# Reshaping a minibinder for a Rhodococcus RES domain protein

Our target is a RES domain-containing protein from Rhodococcus, or possibly one domain of it.

Target sequence: MRDVTSEARRFGILLPTAITDRAWKHTIAWPEADDALRCETGRAWTVLAHAARALLRAQSLGAAGLQLFNFTPAPALDGEDLLTLGIEIGSGDTEELVVTITTAADH

We begin with a 66-residue minibinder: MSERERFERAARRSVRRLIRRLRRSSDPRARELARELEEKLRSGESPADLVLSGEVVLNVGKIELP

Predicted starting complex, target first:
């Protein structure tokens, strides 16, 4: 789990927010160390922008539970195209709600 | 305790914490949201319903929290 609460706040997500390690490796991690800070920042912001829109859509539709969303990473690795992640609100094992961004394999 | 009961307890804690953060914000829109959420809780609205309706998960604009 990667804590992205302060980054998510920039996109209007007001609850604590986390990304699973699988979601991070799949959609954010950058293989070249020299570019990793810049590229992972852009890719993380892209994920969070689309995640926030998915929550907003669920909210307007009164939908609960896991919400899937598609996006293209930016910057993209060679061969990357449309990717899918999920977002949901849950308590987990904590006493507070957490917004969690996941892959299908996390379920 | 059931999963629903856990969600409801967590929602109550999360909404109370969010209200505290919103009240301390320099953004007047955040302070107004805090007052609205407090009034809804006083009227008996469920914290879980406030979360699921989106009143506490996603707010429009860029609200800075302390």

One side of the target's site runs from Arg9 to Leu15, joined by helix residues Leu56 and Gln59. On the other, a strand and loop offer hydrophobic Ile89 and Leu97 beside acidic Glu95 and Glu96.

All structures and binding effects here are computed predictions, not laboratory measurements. Each step modifies the baseline, the best design so far. Changes always refer to the binder.

## Step 1: F7Y + L58R

Phe7, in the binder's first helix, rests against target Ile89 and Leu97, while its loop residue Leu58 meets target Leu56. The calculation strongly disfavors the pair. No reliable binding pose emerges; perhaps polar groups suit these hydrophobic contacts poorly, but we cannot separate the two changes.

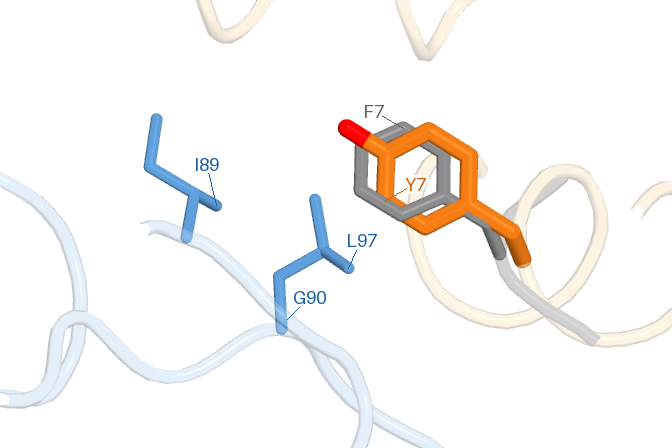
F7Y is overlaid on the earlier pose near target Ile89 and Leu97, with the old side chain gray, the new one orange and target residues blue. These views use one predicted model apiece and draw its polar contacts as dashes; the text follows the consensus of the predictions, so the two can differ.

## Step 2: L52N + V56I

Binder Leu52 only grazes target Ala64, and binder Val56 brushes target Leu14 and Leu15. This variant underperforms badly in silico. Its placement is uncertain, and such light contacts do not explain the loss.

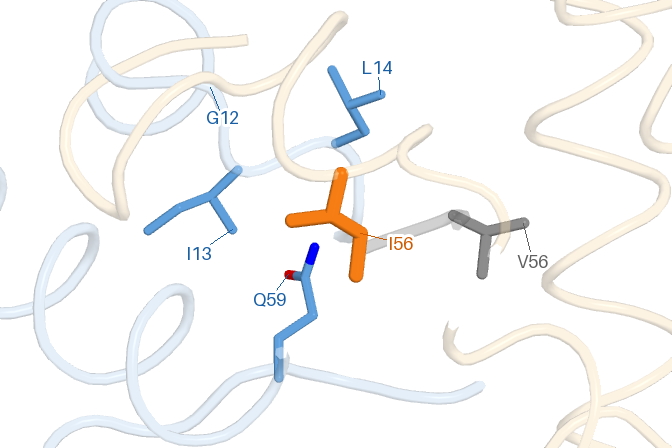
V56I is overlaid on the earlier pose near target Gly12, Ile13, Leu14 and Gln59.

## Step 3: F7Y + A10R + A11I + S14D

All four original residues touch target Leu97. Binder Ser14 also hydrogen-bonds to its backbone, and Ala10 reaches target Ser91 and Glu96. The result is far inferior by the score. With no dependable pose, we can only suspect crowding around target Leu97 or a lost hydrogen bond.

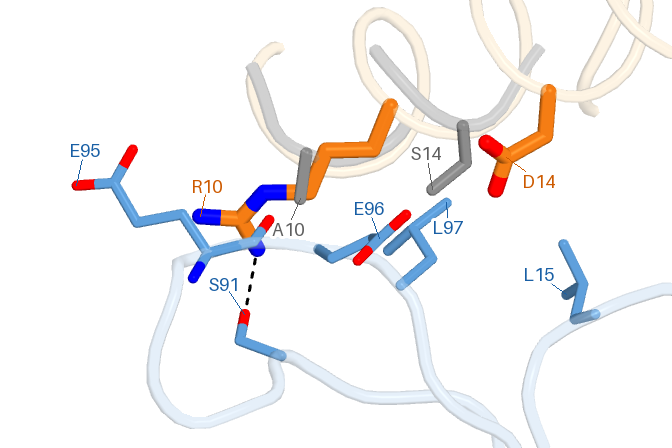
A10R and S14D appear with target Ser91, Glu95, Glu96 and Leu97.

## Step 4: F7Y + L58E

We return to binder Phe7, on target Ile89 and Leu97, and binder Leu58, on target Leu56. The combination is predicted to be very damaging. The complex is again uncertain. Either charge at position 58 may be unwelcome, though both came with the same tyrosine.

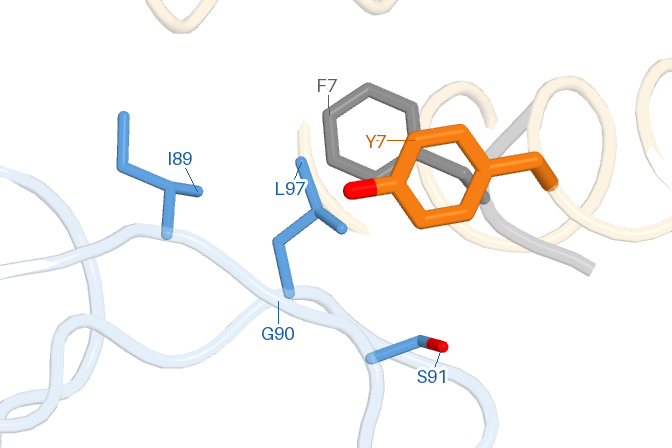
F7Y is superimposed on the earlier pose beside target Ile89, Gly90, Ser91 and Leu97.

## Step 5: R9A + A10G + R13K + K62R

Binder Arg13 forms a salt bridge with target Glu95, and Ala10 nestles against target Ser91, Glu96 and Leu97. The binder's Arg9 and Lys62 skim target Glu95 and Arg10, respectively. The set underperforms in silico. There is no trustworthy pose, but glycine might loosen the helix and remove useful packing.

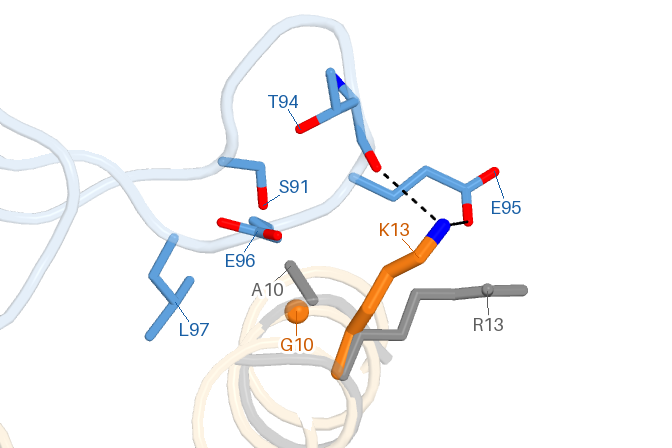
A10G and R13K appear with target Ser91, Glu95, Glu96 and Leu97.

## Step 6: R17Y + L18M + S53T + G54Y

Binder Arg17 pairs with target Glu96, and Leu18 lies against target Leu14. Binder Ser53 and Gly54 lightly touch target Gln59. These changes are heavily disfavored by the calculation. The binder cannot be placed reliably, and giving up a salt bridge is one plausible cost.

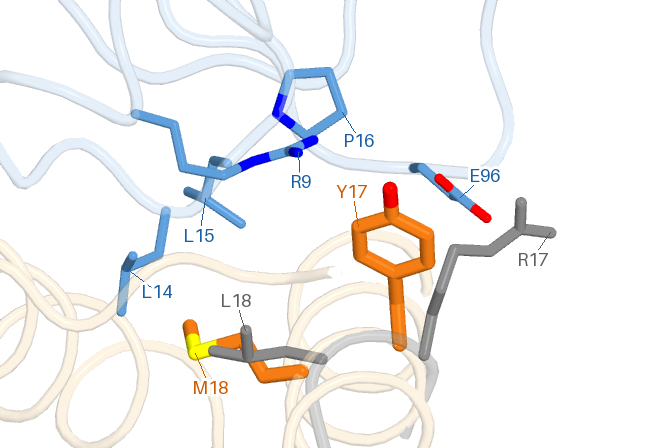
R17Y and L18M are overlaid on the earlier pose near target Leu14 and Glu96.

## Step 7: V57H + K62N

In the binder's loop, Val57 sits against target Leu15, and Lys62 just reaches target Arg10. The pair outperforms the starting design in silico and becomes our baseline.

His57 now hydrogen-bonds to the backbone of target Gly12 and fits against that glycine and target Leu56. Binder Asn62 brushes target Arg9 and Arg10, while binder Leu58 shifts from target Leu56 to Leu14. A ring that can both pack and hydrogen-bond may suit this exposed backbone, although neither change is tested alone.

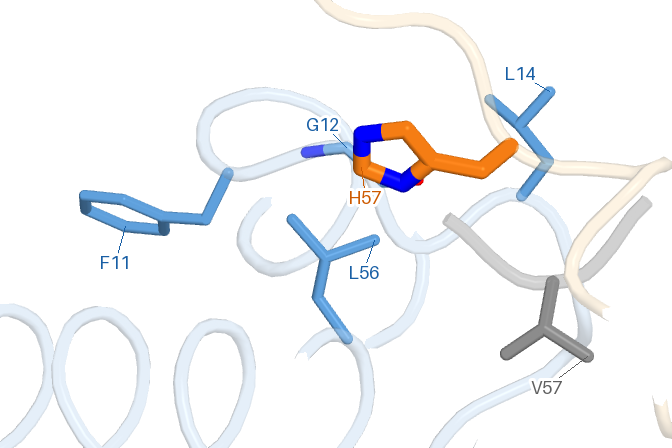
V57H appears near target Gly12 and Leu56, with the old binder laid onto the new pose.

## Step 8: F7Y + R12E + E45I + L52E

Binder Phe7 still contacts target Ile89 and Leu97. Arg12 and Glu45 have no steady partner on the target, and Leu52 grazes target Gln59. The calculation favors this variant, so all four changes carry forward.

Tyr7 lies against target Gly90 and Leu97, and binder Ile63 gains contact with target Arg9. Binder Glu12 and Ile45 remain unengaged, and Glu52 stays marginal. Notice that tyrosine appeared in three losing variants. Its companions or the revised loop may make the difference, so we cannot credit it alone.

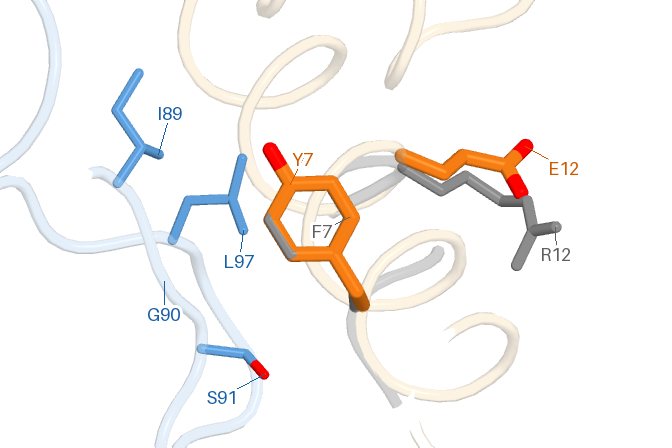
F7Y and R12E are shown with target Ile89, Gly90, Ser91 and Leu97.

## Step 9: H57F

Binder His57 currently leans on target Gly12 and Leu56. Phenylalanine is inferior by the score. It keeps both contacts and adds target Ile13, Leu55 and Gln59, while binder Ile63 leaves target Arg9. This single change suggests that histidine's smaller, polar ring matters more than extra hydrophobic contact.

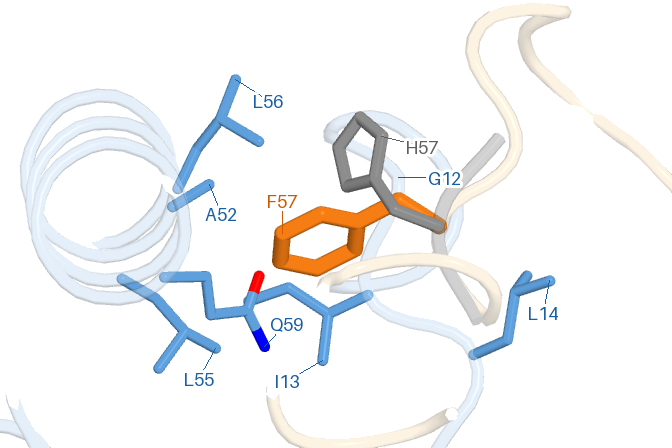
H57F appears among target Gly12, Ile13, Leu55, Leu56 and Gln59.

## Step 10: L18F + E52M + L58H + L65V

Binder Leu18 and Leu58 share target Leu14, Leu65 rests on target Arg9, and Glu52 skims target Gln59. In silico, the variant underperforms by a wide margin. No convincing pose remains, possibly because several fitted leucines change shape at once.

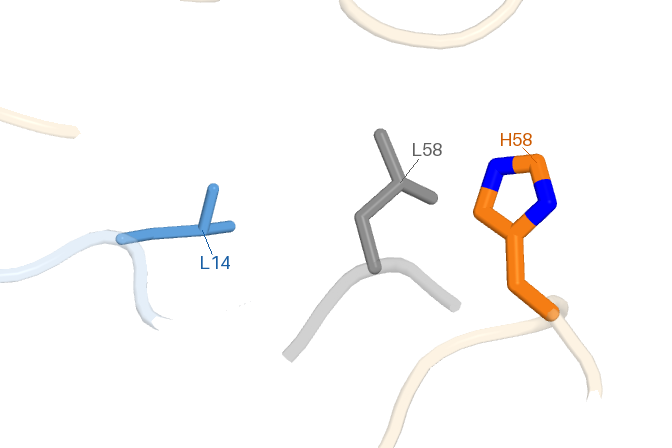
L58H is overlaid on the earlier pose beside target Leu14.

## Step 11: A10V + L58P

Binder Ala10 tucks against target Glu96 and Leu97, and Leu58 against target Leu14. The prediction is that this pair is severely damaging.

Both positions keep their partners, Val10 adds target Ser91, and binder Arg6 gains hydrogen bonds to that serine and the backbone of target Gly92 and Thr94. Yet binder Tyr7, His57 and Ile63 lose target Gly90, Gly12 and Arg9, respectively. Added bulk or a constrained loop may shift the whole fit.

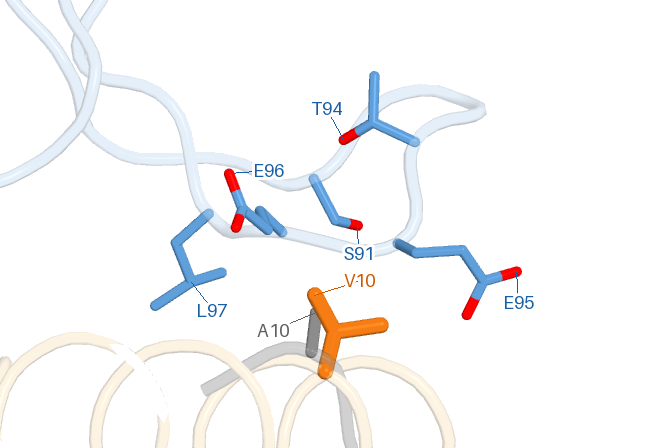
A10V is shown with target Ser91, Glu96 and Leu97.

## Step 12: A10E + R17Y

Both binder positions face target Glu96, Ala10 through packing and Arg17 through a salt bridge. The calculation sharply disfavors the combination. The pose is unresolved, but adding an acid while removing a positive charge probably suits this acidic loop poorly.

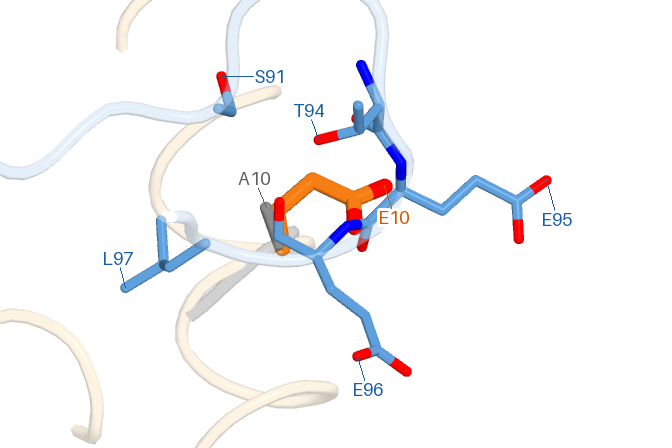
A10E is superimposed on the earlier pose near target Glu95, Glu96 and Leu97.

## Step 13: Y7Q

Binder Tyr7 covers target Gly90 and Leu97. By the score, glutamine is far inferior. It makes only glancing contact with these and target Ile89 and Ser91, and binder Ile63 loses target Arg9. A flexible amide apparently cannot replace the broad aromatic surface.

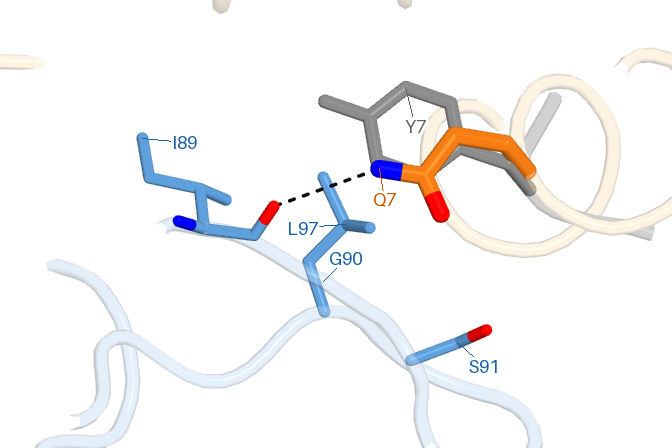
Y7Q appears beside target Ile89, Gly90, Ser91 and Leu97.

## Step 14: R6L + L58F

Binder Arg6 brushes target Ser91 and Gly92, while Leu58 meets target Leu14. The pair greatly underperforms in silico.

Leu6 finds no steady partner. Phe58 keeps target Leu14 and gains a backbone hydrogen bond with target Gly12, and binder His57 bonds to target Gln59. However, the same contacts disappear as in step 11, so the larger ring may be displacing the binder.

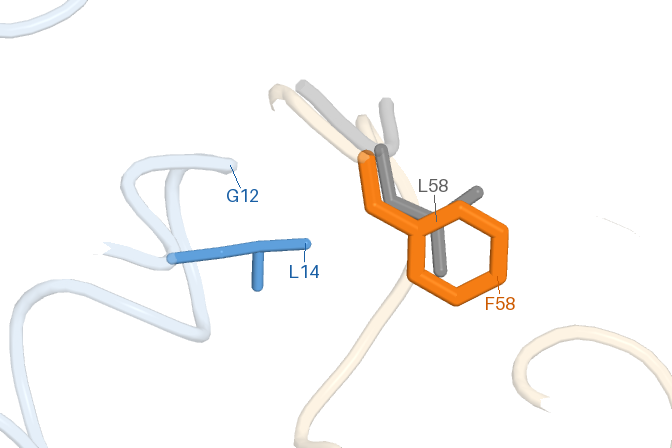
L58F is shown with target Gly12 and Leu14.

## Step 15: V56F + L65T

Binder Val56 lightly touches target Gly12 and Leu14, and Leu65 lies along target Arg9. These changes are predicted to be highly damaging. Neither new residue holds a target contact, and binder Leu58 and Ile63 lose target Leu14 and Arg9, respectively. The loop seems to lose its hydrophobic footing.

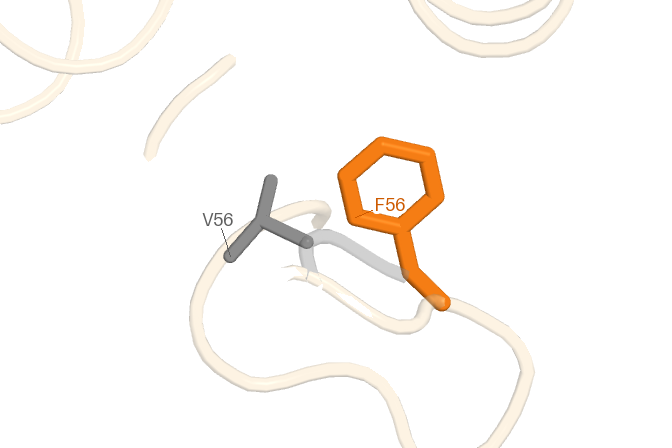
V56F is shown with the old binder laid onto the new pose and no target residue close enough to draw.

## Step 16: E3R + Y7F + H57V + G61P

Two changes restore starting residues, replacing Tyr7, on target Gly90 and Leu97, and His57, on target Gly12 and Leu56. Binder Glu3 has no steady contact, and Gly61 skims target Arg9 and Arg10. The set is strongly disfavored by the calculation.

Phe7 retains only target Leu97, Val57 meets target Leu55 and Leu56, Pro61 grazes target Arg10, and Arg3 stays free. Binder Val56 and Leu58 gain backbone hydrogen bonds, but Val51 loses its bond to target Gln59, and Ile63 leaves target Arg9. The reversions may be responsible, though neither is isolated.

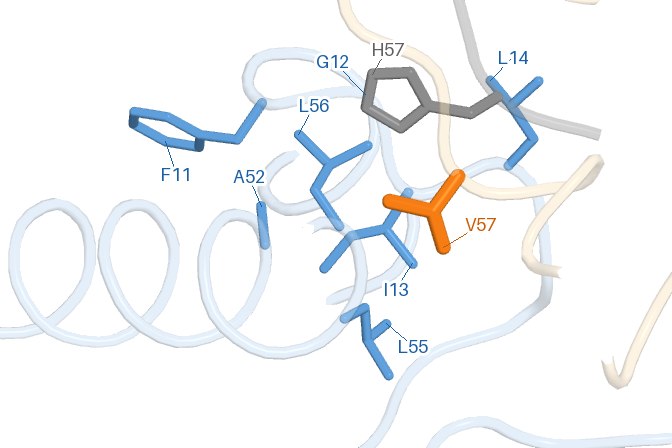
H57V appears near target Gly12, Leu55 and Leu56.

## Step 17: G61P

Now only binder Gly61 changes, at the fringe of target Arg9 and Arg10. Proline is superior by the score and is kept. It has no steady target contact, so direct packing does not explain the gain; it may stiffen the loop in a useful shape. This suggests the previous loss involved its companions.

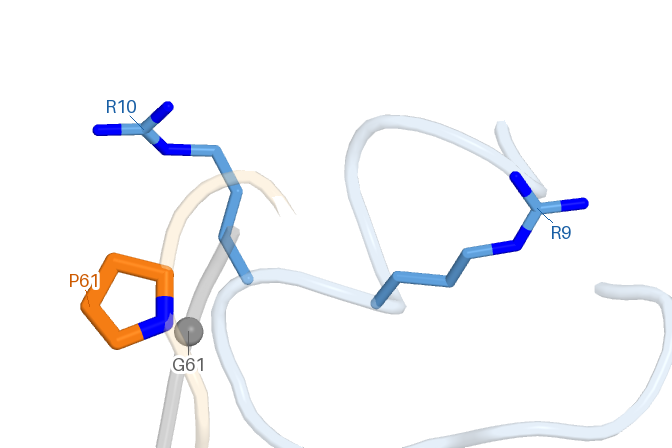
G61P is shown with target Arg9 and Arg10.

## What this target wants from a binder

The best design comes from step 17 and carries F7Y + R12E + E45I + L52E + V57H + G61P + K62N. It far outperforms the start in silico, and its interface is predicted with confidence.

Final sequence: MSERERYERAAERSVRRLIRRLRRSSDPRARELARELEEKLRSGISPADLVESGEVHLNVPNIELP

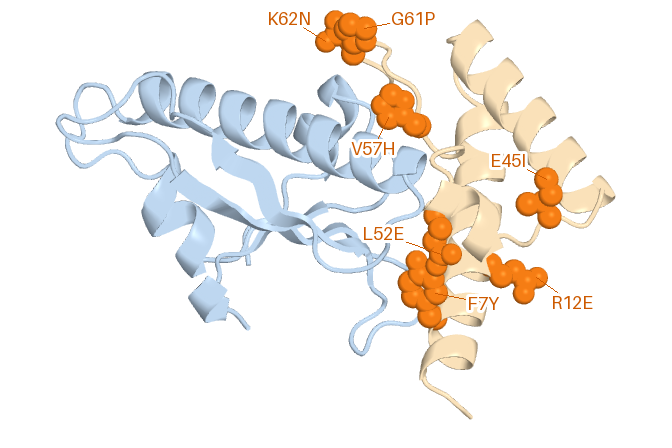
The whole final complex shows the target in pale blue, the binder in pale orange and side chains that differ from the start as orange spheres.

On the binder's first helix, the predictions favor an aromatic residue at 7 and small ones at 10 and 11 around target Leu97, with Ser14 bonding to that leucine's backbone. Positive Arg13 and Arg17 meet target Glu95 and Glu96. From the third helix, hydrophobic Val51 covers target Ile89 and Leu97.

Across the site, they favor aliphatic binder residues at 18, 56 and 58 around target Leu14, histidine at 57 beside target Gly12 and Leu56, and proline at 61. Binder Asn62 hydrogen-bonds to target Arg10, while Ile63 and Leu65 lie against target Arg9.

The predictions argue most directly against glutamine at 7 and phenylalanine at 57. Replacing binder Ala10, Arg17, Leu18, Val56, Leu58 or Leu65 also looks risky, although those changes always came in combinations. Above all, they favor preserving the fit on both sides of the site, since added contacts in one place repeatedly accompany losses elsewhere.